Student: Which surface does this nanobody cover on its target, a PqqD family protein from Rothia kristinae?

Target: MSTEHASEEVPLPPFRVSPRTAWVDSRAQAQLCYVARPPEVGPQTLTGPGRALWLSWADGEPFDAGVRRLAREYGAPVQTVAADAEALARQLLDLGLLEPLGEPEMPGRD

Starting binder: QLQLVESGGGLVQAGGSMRLSCAASGTILFYYMGWHRQAPGKQRELVARIFRDDTAYDDSVKGRFTISRDNTKNTVYLQMNSLKVEDTAVYYCAAFSPFSPVRSLDDFQYWGQGTQVTVSS

Tutor: It covers the target's strand around Thr45, the loop at Thr47, and helices bearing Pro49, Tyr74 and Gln91. Numbering is sequential along each chain, not an antibody scheme. All structures and binding effects here are computed rather than measured.

Student: The first trial makes the binder edits Arg52Tyr and Val102Ser. Arg52, in CDR2, rests against target Tyr74; Val102, in CDR3, shares a backbone hydrogen bond with target Thr45. What happens to affinity?

Tutor: Predicted affinity drops sharply, so the start remains our baseline, the best design so far. No reliable pose emerges to explain why.

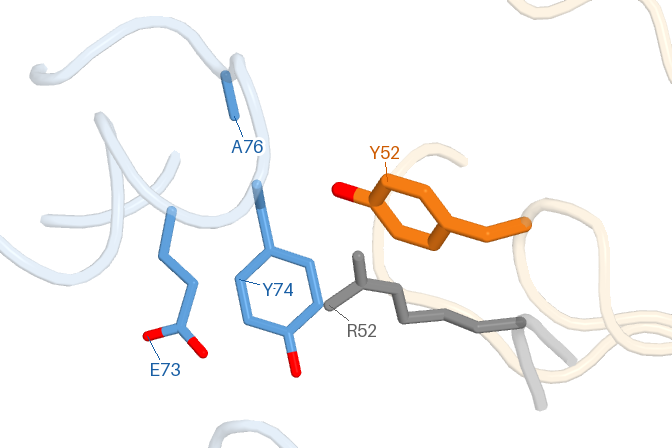
Arg52Tyr is shown with the old side chain gray, the new one orange, and target Glu73, Tyr74 and Ala76 blue. Here and below, any dashes link polar atoms that lie close in one sampled model; a bond that most other predictions lack is treated as absent in the text.

Student: Phe99, in CDR3, contacts target Pro49, Leu53 and Asp84. Does Phe99Arg with Arg52Tyr retain, exceed or fall short of baseline binding?

Tutor: It falls far short in the prediction, with no dependable pose. Arginine may suit that largely nonpolar patch poorly, though Arg52Tyr could also be responsible.

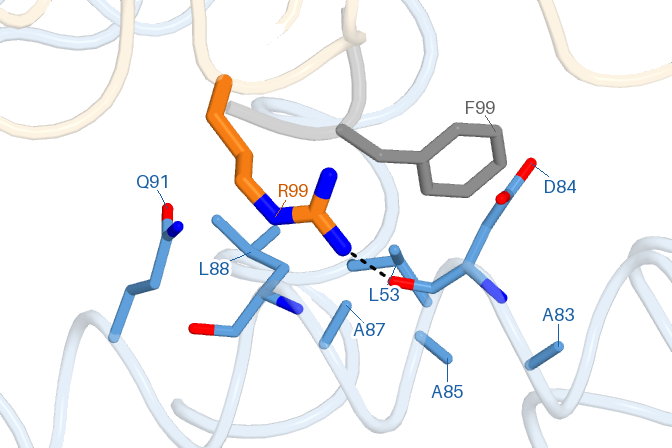
Phe99Arg is shown with target Leu53, Asp84 and Leu88.

Student: Do Val102Asn and Ser104Trp make the binder stick better? Val102 bonds to target Thr45, which Ser104 only grazes.

Tutor: No, predicted binding is much worse. Placement is uncertain, so crowding by the bulky tryptophan is only a guess.

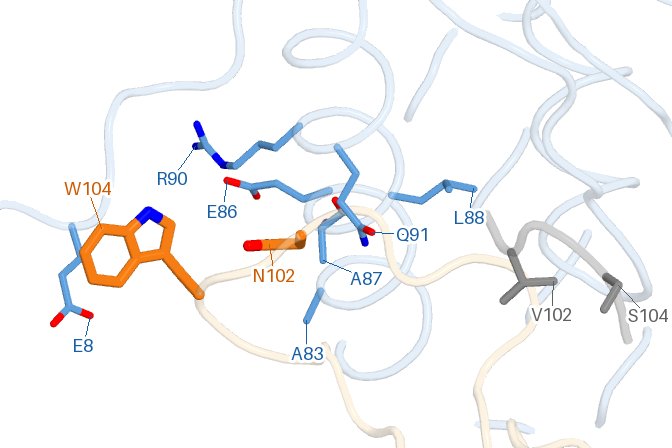
Val102Asn and Ser104Trp are overlaid on the baseline pose, with target Ala87, Arg90 and Gln91.

Student: What do Phe99Lys and Val102Gln do to affinity, replacing the ring on target Pro49 and Leu53 and the valine at target Thr45?

Tutor: They lower predicted affinity greatly and leave the pose unresolved. Again, a charge may be a poor substitute for the ring's nonpolar surface.

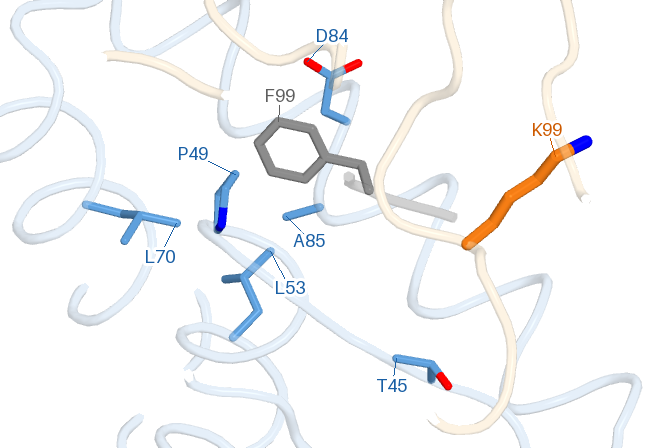
Phe99Lys is overlaid on the baseline pose, with target Pro49, Leu53 and Asp84.

Student: Leu29, in CDR1, has no consistent contact, while Pro101, in CDR3, meets target Gln44, Gln91 and Leu92. How does Leu29Ile with Pro101Ile compare with the baseline?

Tutor: Its computed binding falls short. Ile29 stays uninvolved, and Ile101 keeps Gln44 and Leu92 but loses Gln91. Isoleucine may fit awkwardly there, outweighing new packing of Phe99 on target Val81 and Val102 on target Thr45.

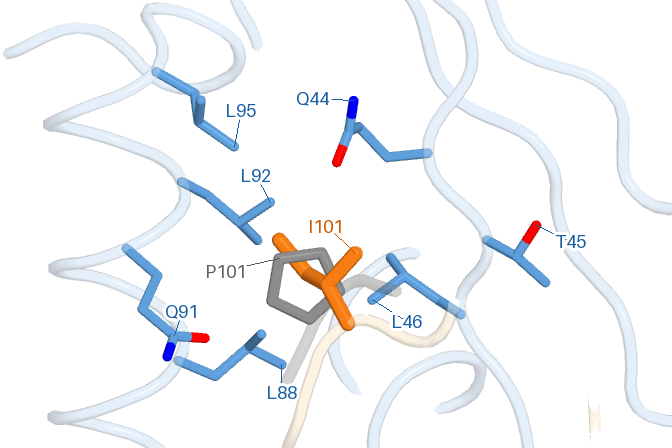
Pro101Ile is shown with target Gln44, Gln91 and Leu92.

Student: Ser100 brushes target Thr45, Leu46, Leu88 and Gln91, beside Pro101 on target Leu92. Do Ser100Gln and Pro101Asn improve binding?

Tutor: No, modelled binding is far weaker, without a trustworthy pose. Glutamine may need too much room, or polar asparagine may pair poorly with Leu92.

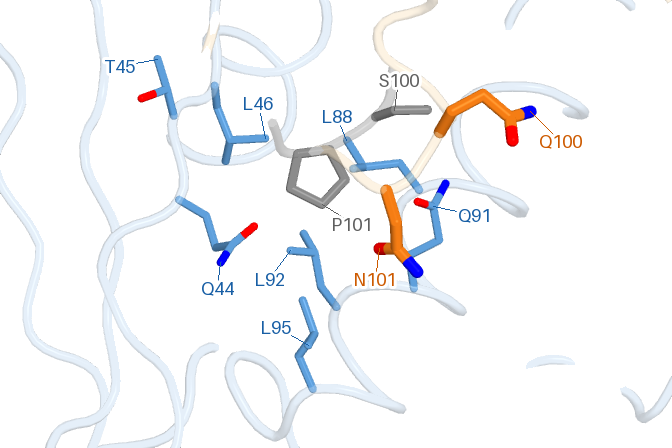
Ser100Gln and Pro101Asn are overlaid on the baseline pose, with target Leu46, Leu88 and Leu92.

Student: What about Ser100Ile with Pro101Asn, at those same positions by target Gln91?

Tutor: Predicted affinity again falls steeply, and the contacts are uncertain. A nonpolar residue at 100 brings no rescue, suggesting trouble with its size, the shared asparagine, or both.

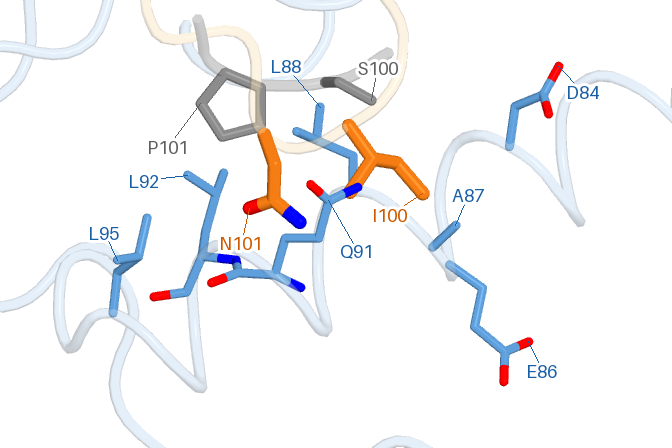
Ser100Ile and Pro101Asn are overlaid on the baseline pose, with target Leu88, Gln91 and Leu92.

Student: Leu29Ile and Phe99Met change the uninvolved leucine and the ring on target Pro49 and Leu53. Is binding retained, exceeded or reduced?

Tutor: It is predicted to be reduced, with no clear pose. Methionine is nonpolar but flexible, so the ring's shape may matter too.

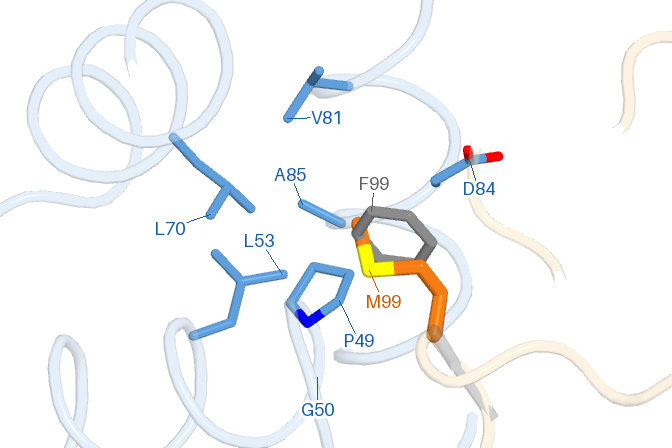
Phe99Met is shown with target Pro49, Leu53 and Asp84.

Student: Does Phe99Met with Phe51Gly help? Both rings touch target Pro49, and Phe51, in CDR2, also meets target Tyr74.

Tutor: No, predicted binding worsens. Met99 keeps Phe99's partners, but Gly51 loses contact and Pro101 leaves target Leu92. Binder Phe30 gains Pro49, and Arg52 bonds to target Glu73's backbone, apparently too little to replace the lost packing.

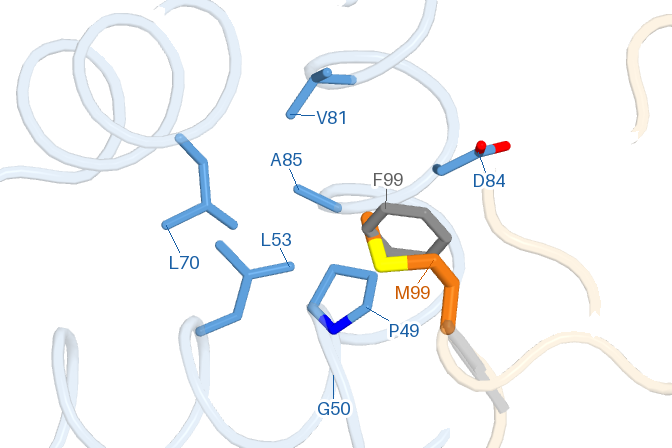
Phe99Met is shown with target Pro49, Leu53 and Leu70.

Student: Val102 bonds to target Thr45, and Arg103 skims target Pro43 and Thr45. What do Val102Pro and Arg103Tyr do to affinity?

Tutor: They lower it greatly in the prediction, leaving no credible pose. Proline lacks a backbone NH and could disrupt pairing with the target strand, though tyrosine may contribute.

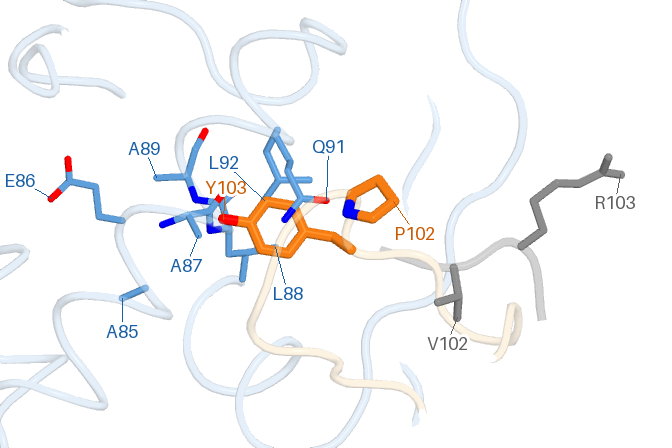
Val102Pro and Arg103Tyr are overlaid on the baseline pose, with target Leu88, Gln91 and Leu92.

Student: Pro101 lies against target Gln44, Gln91 and Leu92, and Val102 pairs with target Thr45. Does Pro101Val with Val102Arg match, exceed or trail the baseline?

Tutor: It exceeds it in predicted binding and becomes the baseline. Val101 keeps those partners and adds a backbone hydrogen bond to Gln91, while Arg102 preserves the Thr45 pairing. Replacing proline frees a backbone NH, which plausibly helps, but neither edit is tested alone.

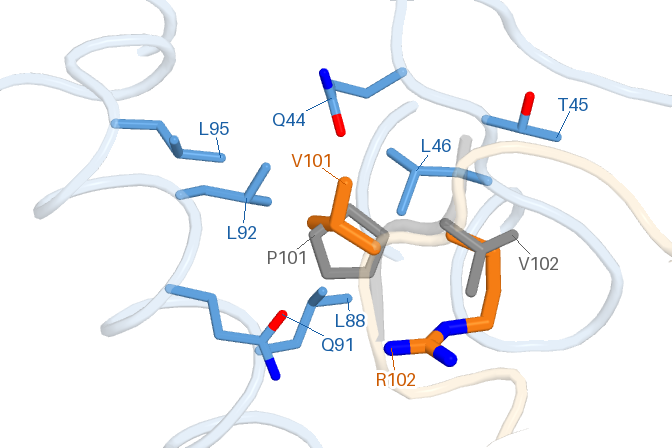
Pro101Val and Val102Arg are shown with target Gln44, Thr45, Gln91 and Leu92.

Student: Phe96, in CDR3, leans on target Thr47, and Ser100 lightly touches target Leu88 and Gln91. Do Phe96Tyr and Ser100His tighten binding?

Tutor: No, computed binding is far worse. His100 packs against Gln91 and hydrogen-bonds to it, but Tyr96 hardly reaches Thr47. Binder Tyr32 also loses its packing on Thr47, and Val101 on target Leu92. The larger side chains may displace their neighbours.

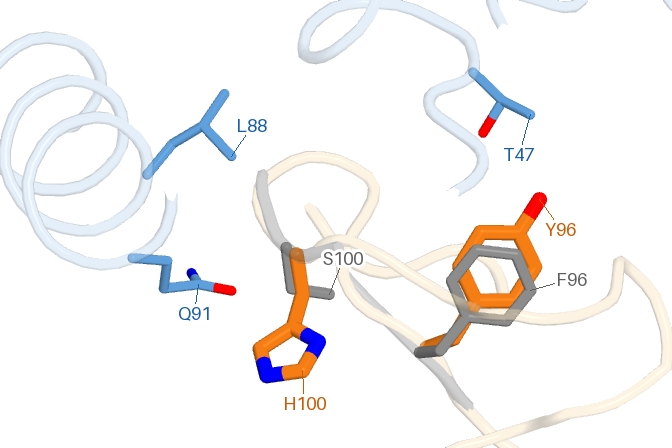
Phe96Tyr and Ser100His are shown with target Thr47, Leu88 and Gln91.

Student: What do Phe96Glu and Phe99Pro do? Phe96 contacts target Thr47, and Phe99 now spans target Pro49, Leu53, Leu70 and Asp84.

Tutor: Expected affinity drops sharply, and the pose is undetermined. Removing both rings probably costs packing, and proline may distort the loop.

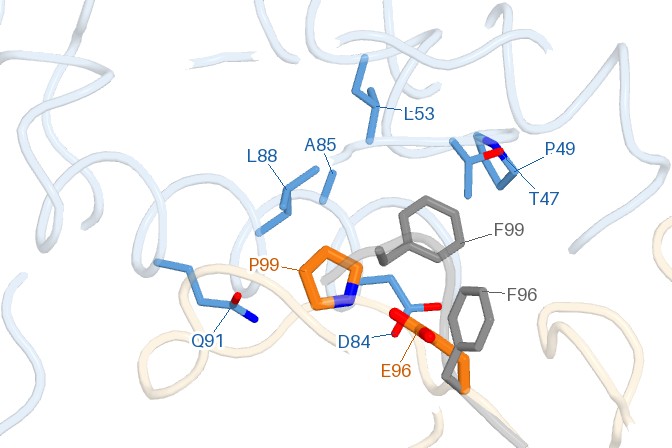
Phe96Glu and Phe99Pro are overlaid on the baseline pose, with target Thr47, Pro49 and Leu53.

Student: Tyr32, in CDR1, packs against and hydrogen-bonds to target Thr47. Pro98, in CDR3, touches target Pro49 and bonds backbone to backbone with target Gly50. How does Tyr32Met with Pro98Leu compare?

Tutor: It exceeds the baseline's predicted binding, and both edits carry forward. Leu98 keeps proline's contacts and adds Thr47, while Phe99 gains target Val81. Met32 only grazes Thr47, and Phe96 stops packing there. Leucine may take over covering that threonine, though the edits' effects cannot be separated.

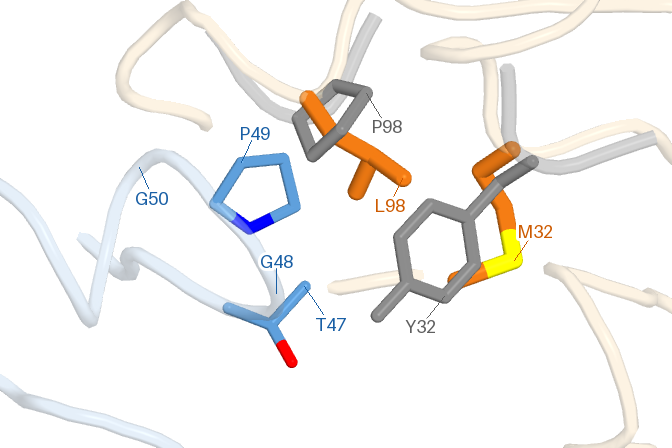
Tyr32Met and Pro98Leu are shown with target Thr47, Pro49 and Gly50.

Student: Do Met32Asn and Ser100His improve on the light contacts of Met32 with target Thr47 and Ser100 around target Gln91?

Tutor: No, predicted binding is much weaker. His100 meets Gln91, but Asn32 has no lasting contact, binder Leu98 and Leu105 lose Thr47, and Phe99 loses target Val81. Histidine may again push the loop out of place.

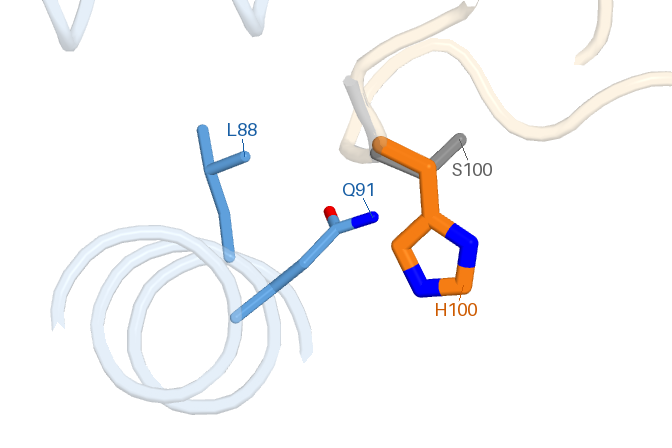
Ser100His is shown with target Leu88 and Gln91.

Student: Leu105, in CDR3, sits on target Leu32 and Thr47, while Ser100 skims target Leu46 and Leu88. What do Ser100Val and Leu105Met do to affinity?

Tutor: They lower predicted affinity. Both positions keep their partners, but Phe99 loses target Val81. That hints at a small shift, without clearly explaining the result.

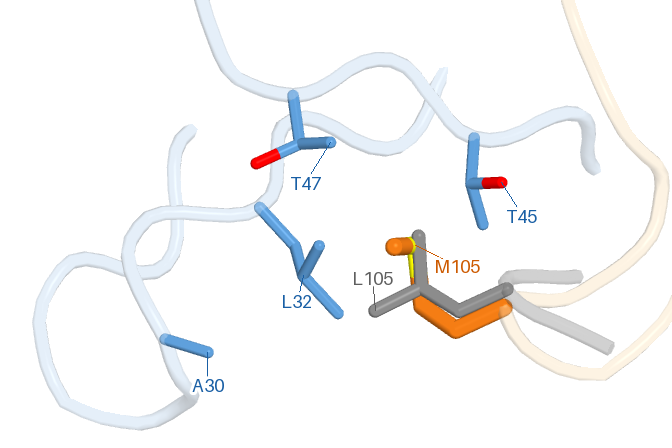
Leu105Met is shown with target Ala30, Leu32 and Thr47.

Student: Which design is best overall?

Tutor: The one carrying Tyr32Met, Pro98Leu, Pro101Val and Val102Arg. It has a confidently modelled interface and far better predicted binding than the start.

Final binder: QLQLVESGGGLVQAGGSMRLSCAASGTILFYMMGWHRQAPGKQRELVARIFRDDTAYDDSVKGRFTISRDNTKNTVYLQMNSLKVEDTAVYYCAAFSLFSVRRSLDDFQYWGQGTQVTVSS

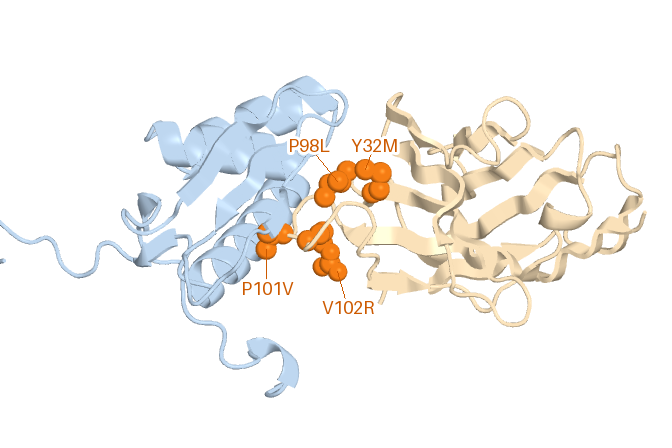
The final complex shows the target in pale blue and the binder in pale orange, with side chains changed from the start as orange spheres.

Student: What does this target want from a binder?

Tutor: The predictions favor a CDR3 combining nonpolar packing with backbone hydrogen bonds. Leu98 covers target Thr47 and Pro49 and bonds to Gly50. Aromatic Phe99 lies among target Pro49, Leu53, Leu70 and Val81. Compact Val101 meets target Leu46 and Leu92 and bonds to Gln91. Position 102 accepts arginine while its backbone pairs with target Thr45, and Leu105 covers target Leu32 and Thr47. From the other loops, Phe30, Phe51 and Arg52 gather around target Tyr74.

The predictions disfavor replacing Phe99, enlarging Ser100, stripping the ring from Phe51, or placing asparagine at 101 or proline at 102. Because every trial pairs two edits, each of these preferences remains an inference.